The surface this binder covers is a largely acidic patch of helices, with a few exposed hydrophobic side chains and a loop beside it. It belongs to a winged helix-turn-helix transcriptional regulator from Halobacteria.

Target: MPGEAEDNGLSDEELDLYGYVSSSKRRVSVVTALKDNPMTPKQVAESADIRLNHVSNVLSELSDEALVTCINPHRKRGRVYRLTEVGDRVSKKVIQNE

Starting antibody Fv, heavy and light chains: VH: EVQLVESGGGLVQPGGSLRLSCAASGLTFGNSALSWVRQAPGKGLEWVSVFRKVVRNLNADSVKGRFTISRDNSKNTLYLQMNSLRAEDTAVYYCARFGSDPEDNVWGQGTTVTVSS VL: DIQMTQSPSSLSASVGDRVTITCRASQSTDGLLNWYQQKPGKAPKLLIYAMNYPLSGVPSRFSGSGSGTDFTLTISSLQPEDFAIYYCQESKLDTRPTTFGPGTKVDIK

Predicted complex (target, then binder):
């Protein structure tokens, strides 16, 4: 059912983040790609079928909201991203309601 | 270059109010989380409040109900409204921007608040 | 509500000495522990991110290590400009409340 929120699985903050992710097909696609494995932006782009520059923008947006983090921030190339604990909880809910 | 400049500090009596400002320059005030961190004389650093775009702002328990963080995007300025001030609120107050890239962390020089009768 | 401790609270050392500062968290930080340097009258400056990643421009004599709840900042050869207070900071994420350690003051003899 579109528009129904499930309060029992997420905090108020996590519900706000759920709405933020769900309002963008690209954000949904990126969190879906990351749900099981950390990935580079290229791997995400291949998995989500999204252009690399769009993936980079989405990863930046998700990082700003603490939904993803970079595992190896020291590297200039080959950076690997994963969902945070909050990102994992939110993304599981987003994926359930697809 | 991003710069943060705090202002609005001063001497105030207990129970009084004061509003701190943090003006940003360098045109990148965007979606980054913005915080106030304070340091009492001779003491360590204490996080006070964070402004967040998507989720609600947070205040430390020590200031909850008394301090309110806000942002005016048209002026590129972050505010901290401090009400019901106490002696223990005496500190240098820093404004800080924490970005997703740690190389983009920026702190202001601080503004001093003294709460004394 | 993570509590942070630092040891020692202060130290004095000579130029060229190896200096080691430790930080302990009351709970695991998942490796998201930062180190800051603060010189008198100035704002803190981030030196090391996520336990062992020095920021650009940080001299190579600064290094971080640790795991779980125990973390170390090392200055391999102390210089006069390293006179400062050093803080560890637990940060689960950039946008969340954070806890700073009480600081370690480094004085040069």
């Amino acid at each position: 059912m579109p528009g129904e929120a499930e309060d029992n699985g997420l905090s108020d903050e996590e519900l706000d983040l759920y709405g933020y992710v769900s309002s963008s097909k690209r954000r949904v696609s990126v969190v879906t790609a990351l749900k099981d494995n950390p990935m580079t932006p290229k791997q995400v782009a291949e998995s989500a079928d999204i252009r690399l520059n769009h993936v980079s923008n989405v990863l930046s947006e998700l990082s700003d909201e603490a939904l993803v983090t970079c595992i190896n921030p020291h590297r200039k190339r080959g950076r690997v991203y994963r969902l945070t604990e909050v990102g994992d909880r939110v993304s599981k809910k987003v994926i359930q309601n697809e | 270059e991003v710069q943060l400049v705090e202002s609005g500090g001063g001497l105030v009596q207990p129970g009084g109010s004061l509003r701190l400002s943090c003006a940003a320059s360098g045109l990148t005030f965007g979606n980054s989380a913005l915080s106030w961190v304070r340091q009492a004389p001779g003491k360590g650093l204490e996080w006070v409040s964070v402004f967040r775009k998507v989720v609600r702002n947070l205040n430390a328990d020590s200031v909850k109900g008394r301090f309110t963080i806000s942002r005016d995007n048209s002026k590129n300025t972050l505010y901290l409204q401090m009400n019901s001030l106490r002696a223990e609120d005496t500190a240098v107050y820093y404004c800080a921007r924490f970005g997703s890239d740690p190389e983009d962390n920026v702190w202001g020089q601080g503004t001093t608040v003294t709460v004394s009768s | 509500d993570i509590q942070m401790t630092q040891s020692p609270s202060s130290l004095s050392a000579s130029v060229g000495d190896r200096v080691t500062i430790t930080c302990r968290a009351s709970q695991s930080t998942d490796g998201l522990l930062n180190w800051y340097q603060q010189k008198p009258g100035k704002a803190p400056k981030l030196l090391i991110y996520a336990m062992n990643y020095p920021l650009s421009g940080v001299p190579s004599r600064f290094s971080g290590s640790g795991s779980g709840t125990d973390f170390t900042l090392t200055i391999s050869s102390l210089q006069p400009e390293d006179f400062a207070i050093y803080y560890c900071q637990e940060s689960k994420l950039d946008t969340r409340p954070t806890t700073f350690g009480p600081g370690t003051k480094v004085d040069i003899k």

Every structure and every change in binding here is computed, not measured. Residues are numbered sequentially along each chain, without an antibody numbering scheme.

At the start, heavy Arg52 forms a salt bridge with target Glu13, while heavy Val54 and Val55 meet the helix around target Leu17. Heavy Ser100 lies against target Ser63, and light Tyr49 and Tyr53 rest on target Pro73 and His74, respectively. Each trial is compared with the incumbent, the best design so far.

Trial 1 combines light Leu93Tyr and Arg96Leu, and computed binding goes down. Leu93 only grazes target Ala66, and Arg96 has no lasting contact. The variant cannot be placed reliably on the target, and those sparse contacts do not explain why.

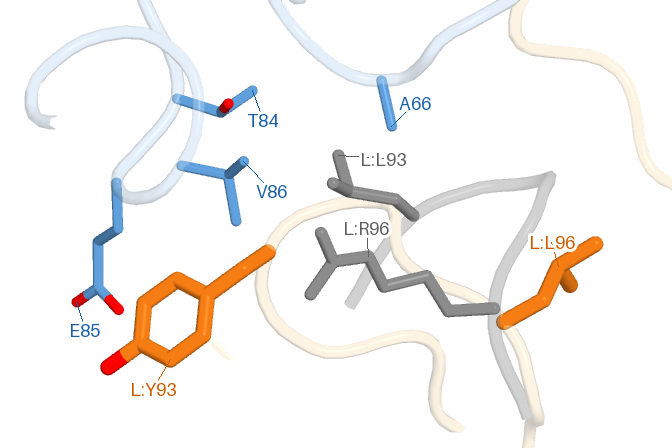
Light Leu93Tyr and Arg96Leu, overlaid on the earlier pose near target Ala66, Thr84, Glu85 and Val86, with old side chains gray, new ones orange and target residues blue. Throughout, dashed lines are the polar contacts of just the one model drawn; the text follows the consensus of the predictions, so the two can differ.

Heavy Arg56Tyr with light Tyr53Val, in trial 2, is predicted to be very harmful. Arg56 skirts target Asp12, Glu13 and Asp16, and Tyr53 lies against target His74. No dependable pose emerges. Losing a positive charge near acids could matter, as could losing the aromatic ring.

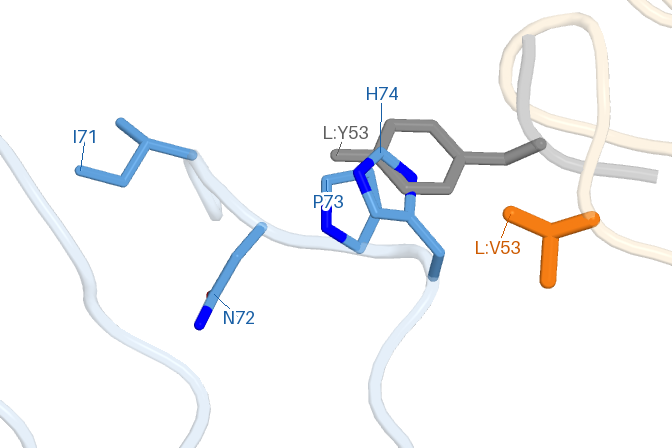
Light Tyr53Val beside target Ile71, Asn72, Pro73 and His74.

For heavy Val55Leu and Ser100Asp in trial 3, the predicted effect is strongly negative. Both positions touch the target, Val55 at Glu13 and Leu17 and Ser100 at Ser63. The variant's placement is too uncertain to tell which mutation is responsible, and the starting design stays.

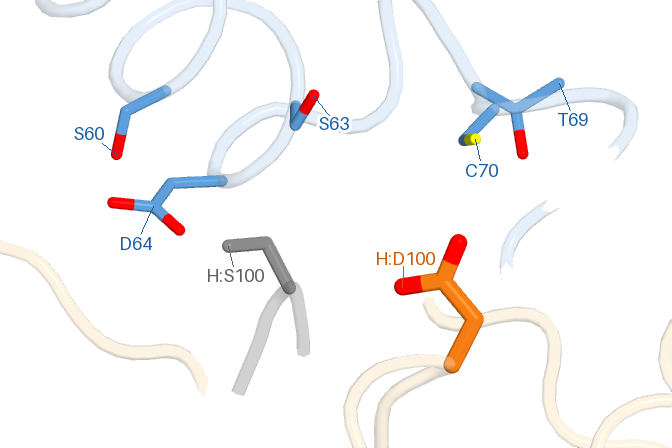
Heavy Ser100Asp, overlaid on the earlier pose near target Ser60, Ser63, Asp64, Thr69 and Cys70.

Trial 4 pairs heavy Ala33Arg with heavy Ser100Asp, and computed binding goes up. Where Ala33 had no stable contact, Arg33 makes a backbone hydrogen bond to target Asp64, as does neighbouring heavy Ser32. Asp100 turns simple contact with target Ser63 into hydrogen bonds with Ser60 and Ser63, whose hydroxyls suit a carboxylate. Light Leu93 also reaches target Thr69. Neither mutation can take sole credit, and both enter the incumbent.

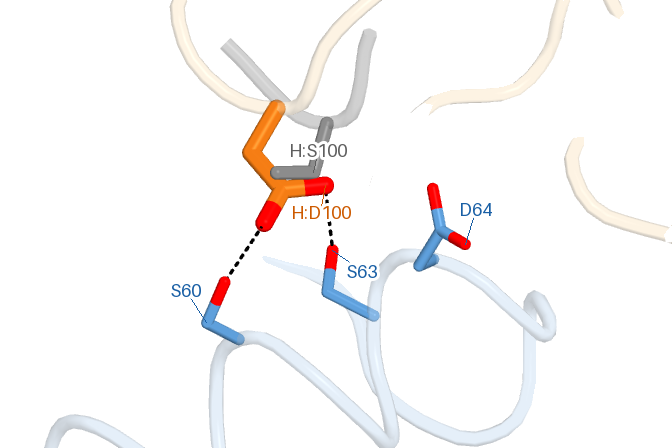
Heavy Ser100Asp with target Ser60, Ser63 and Asp64.

With heavy Val55Asn and light Tyr49Asp, trial 5 is expected to be a much weaker binder. Polar side chains replace those covering target Leu17 and Pro73, and no trustworthy pose remains. Both patches may need a nonpolar partner.

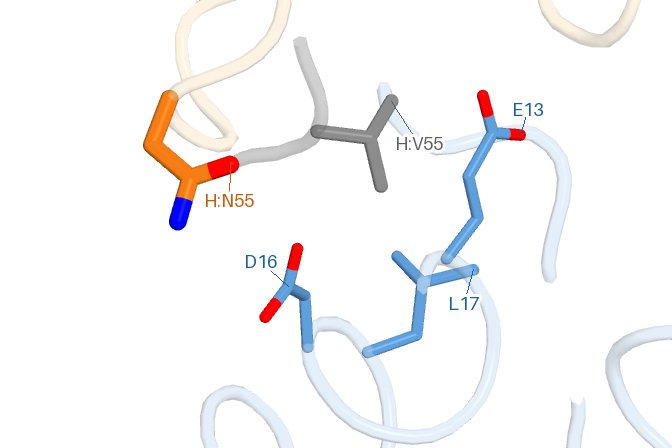
Heavy Val55Asn, overlaid on the earlier pose near target Glu13, Asp16 and Leu17.

Trial 6 makes heavy Ser32Arg, heavy Val55Asn and light Tyr53Glu, and computed binding falls sharply. These positions supply a backbone hydrogen bond to target Asp64 and cover for target Leu17 and His74. The new complex is unresolved. Asn55 has now appeared in both this loss and the preceding one, though never alone.

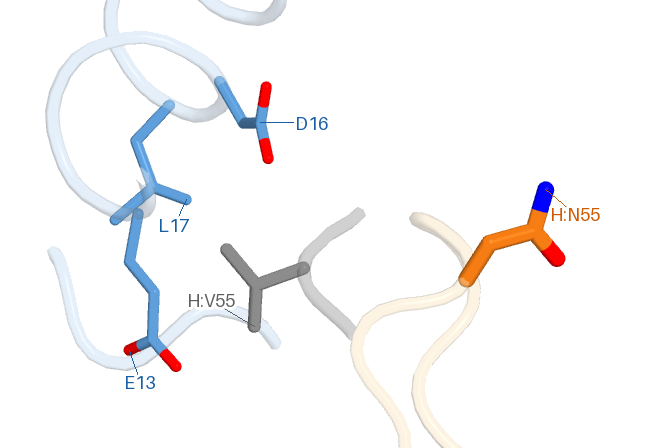
Heavy Val55Asn, superimposed on the earlier pose beside target Glu13, Asp16 and Leu17.

In trial 7, heavy Asn31Lys and Asp100Lys have a negative predicted effect. Asn31 brushes target Ser60, Glu61 and Asp64, whereas Lys31 brushes only Asp64. Lys100 gives up the serine hydrogen bonds and merely skims target Ser63 and Thr69. Contacts from heavy Ser32 to target Asp64, heavy Val54 to target Asp16 and light Leu93 to target Thr69 also disappear. Positive charge alone is apparently not enough, even on an acidic target.

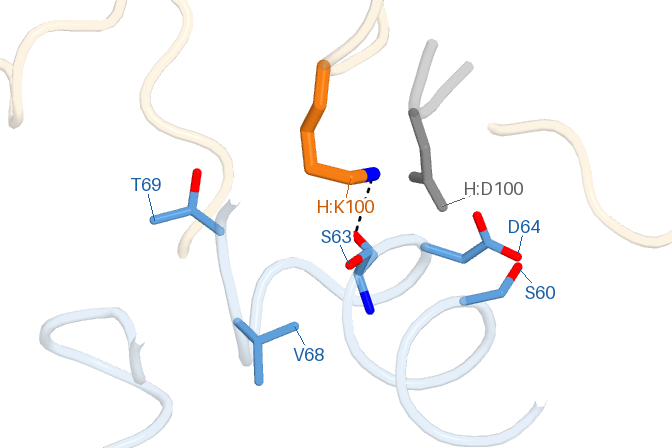
Heavy Asp100Lys with target Ser60, Ser63, Asp64, Val68 and Thr69.

The heavy mutations Val55Lys and Leu58Arg of trial 8 are predicted to be highly harmful. Val55 sits against target Glu13 and Leu17, while Leu58 is at the fringe of Glu13. Despite the nearby acids, the variant finds no convincing pose, perhaps because lysine is a poor cover for Leu17.

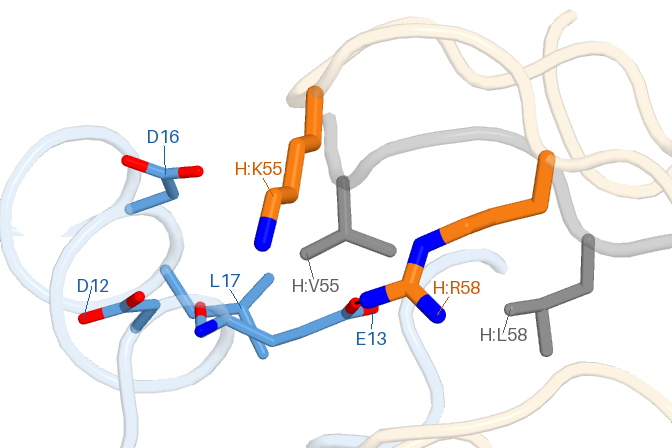
Heavy Val55Lys and Leu58Arg near target Asp12, Glu13, Asp16 and Leu17.

Trial 9 brings heavy Val55Leu together with light Gly31Ser, and the pair is predicted to be helpful. The longer leucine keeps target Glu13 and Leu17 and extends to Asp16, which heavy Val54 releases. Light position 31 makes no lasting contact either way, but adjacent light Asp30 gains a salt bridge with target Arg82 and contact with Glu85. Both mutations are carried forward. Leu55 and Asp100, which fared badly together in trial 3, now share the incumbent, so their value seems to depend on the surrounding residues.

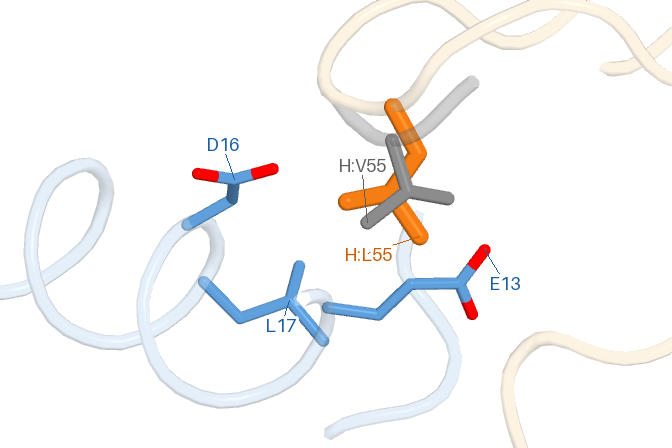
Heavy Val55Leu with target Glu13, Asp16 and Leu17.

Computed binding drops steeply with heavy Leu55Tyr and light Leu93Val in trial 10. Leu55 fits against target Glu13, Asp16 and Leu17, and Leu93 against target Thr69 and Thr84. Tyrosine may be too bulky or valine too short, but without a reliable pose these remain guesses.

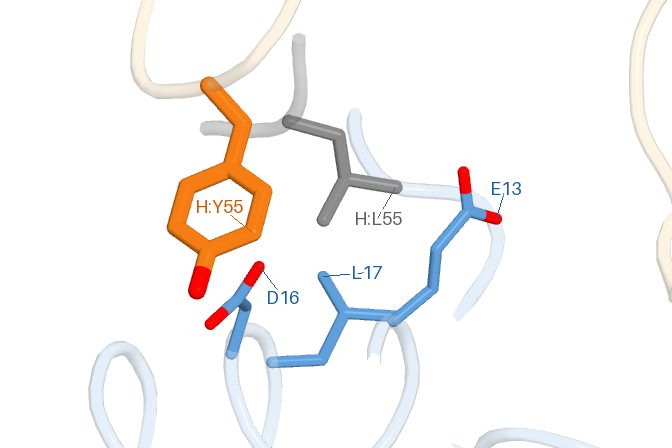
Heavy Leu55Tyr, overlaid on the earlier pose near target Glu13, Asp16 and Leu17.

Trial 11 introduces heavy Ser32Tyr and Val54Tyr, with a strongly negative predicted effect. Ser32 makes a backbone hydrogen bond to target Asp64, and Val54 nestles among target Leu17, Tyr20 and Glu65. The variant has no clear placement, and large rings could plausibly crowd either site.

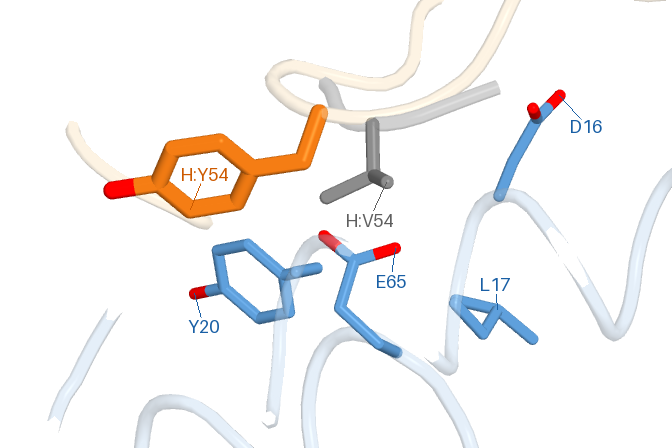
Heavy Val54Tyr, overlaid on the earlier pose near target Asp16, Leu17, Tyr20 and Glu65.

Heavy Ser32Gly, Leu58Ile and Gly99Arg make trial 12, which is expected to be a stronger binder. Gly32 preserves the backbone bond to target Asp64, and position 58 stays out of steady contact. Where Gly99 offered no contact, Arg99 lies along target Asp64, forms a salt bridge with it and hydrogen-bonds to Ser60.

The pose shifts. Heavy Asp100 trades the hydrogen bonds it has by now made to target Thr69 and the Cys70 backbone for contact with Ser63 and a backbone bond to Asp64, and light Thr95 meets target Glu65. Arg99 is the likeliest contributor, although it is not tested alone. All three mutations join the incumbent.

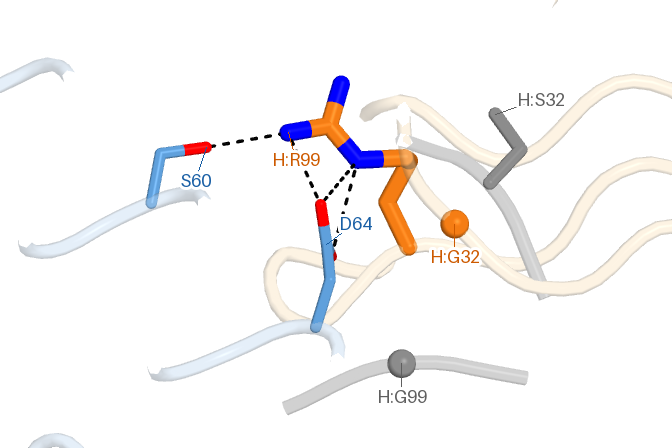
Heavy Gly99Arg and Ser32Gly with target Ser60 and Asp64.

In trial 13, heavy Leu34Met with light Asp94Glu and Pro97Met sends computed binding far down. Of the old residues only Asp94 even grazes the target, at Ala66, and none of the new ones holds a contact. Light Tyr49 gains target His74, but heavy Asp100 loses its backbone bond to target Asp64 and light Thr95 leaves target Glu65. The effect may be indirect, through loop shape, which proline often constrains.

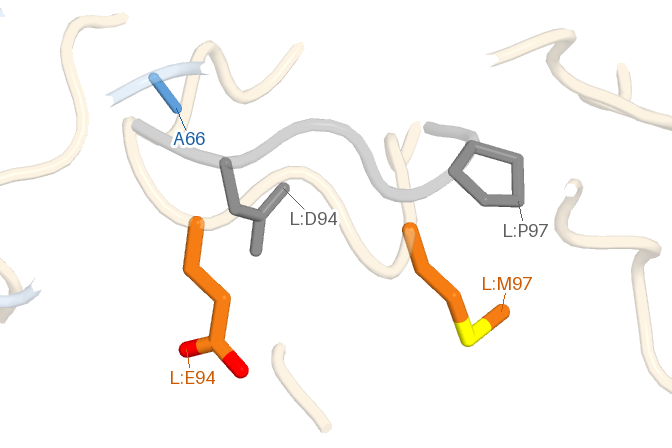
Light Asp94Glu and Pro97Met near target Ala66.

Trial 14 tries heavy Gly32Leu, Arg52Leu and Arg99Ile, and the combination is predicted to be severely harmful. Hydrophobic side chains cannot replace the salt bridges to target Glu13 and Asp64, and leucine adds bulk where Gly32 approaches Asp64. No credible pose is found, which is consistent with those charge pairs anchoring the binder.

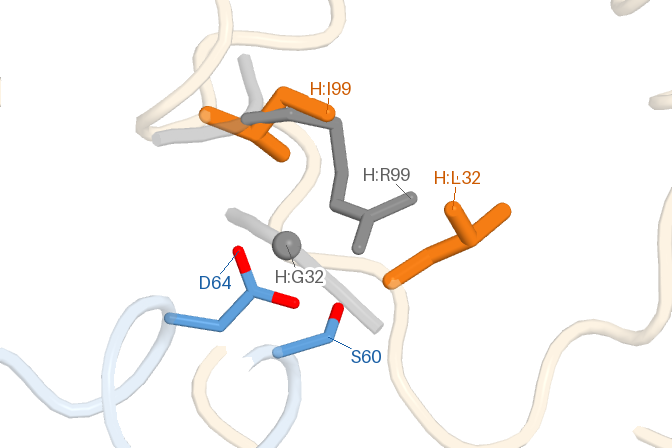
Heavy Arg99Ile and Gly32Leu, overlaid on the earlier pose near target Ser60 and Asp64.

With heavy Lys53Arg, Arg99Lys and Asp101Gly, trial 15 is expected to be a weaker binder. Position 53 stays marginal to target Tyr20 and Glu65. Lys99 keeps the Ser60 hydrogen bond and Asp64 salt bridge, but lacks arginine's close fit against Asp64. Gly101 gives up a salt bridge with target Arg79 and only brushes Pro73.

As the pose shifts, heavy Glu103 takes over target Arg79, heavy Pro102 meets target Pro73, and heavy Asp100 hydrogen-bonds to target Ser63. These gains apparently do not offset the losses, which include the Asp100 backbone bond to Asp64 and light Thr95's contact with target Glu65.

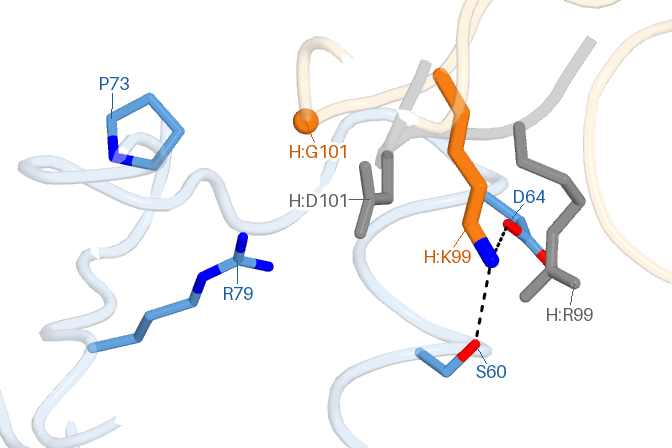
Heavy Arg99Lys and Asp101Gly with target Ser60, Asp64, Pro73 and Arg79.

The best design overall comes from trial 12. It carries heavy Ser32Gly, Ala33Arg, Val55Leu, Leu58Ile, Gly99Arg and Ser100Asp, plus light Gly31Ser. Its interface is modelled with confidence, and it is expected to be a much stronger binder than the start.

Final sequences: VH: EVQLVESGGGLVQPGGSLRLSCAASGLTFGNGRLSWVRQAPGKGLEWVSVFRKVLRNINADSVKGRFTISRDNSKNTLYLQMNSLRAEDTAVYYCARFRDDPEDNVWGQGTTVTVSS VL: DIQMTQSPSSLSASVGDRVTITCRASQSTDSLLNWYQQKPGKAPKLLIYAMNYPLSGVPSRFSGSGSGTDFTLTISSLQPEDFAIYYCQESKLDTRPTTFGPGTKVDIK

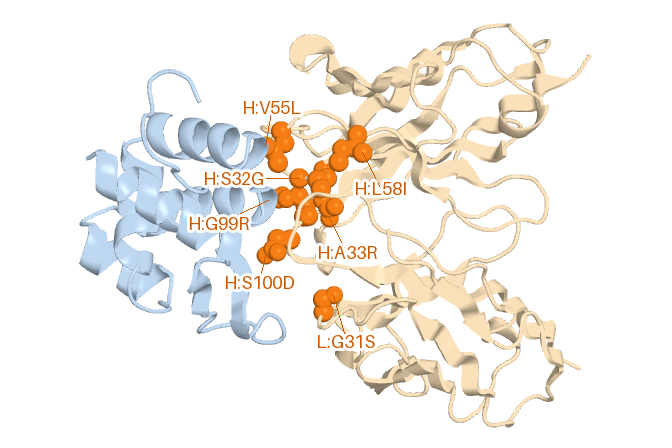
The whole final complex, with the target pale blue, the binder pale orange and side chains that differ from the start as orange spheres.

The predictions favor a binder that surrounds target Asp64, with arginine at heavy 99, a small residue at heavy 32, and aspartate at heavy 100 beside target Ser63. They favor specific charge pairs on either side: heavy Arg52 with target Glu13, and heavy Asp101 with target Arg79. Around target Leu17 and Tyr20, they prefer modest aliphatic side chains, valine at heavy 54 and, in this background, leucine at heavy 55. Light Tyr53, Leu93 and Thr95 complete the interface against target His74, Thr69 and Glu65, respectively.

Since every trial changes several residues, the cautions are inferences. The predictions argue against polar, charged or aromatic replacements at heavy 55, bulk at heavy 32 or 54, lysine at heavy 100, and removing the salt-bridging arginines. They also discourage treating light residues 94 to 97 as free to change just because most make little contact.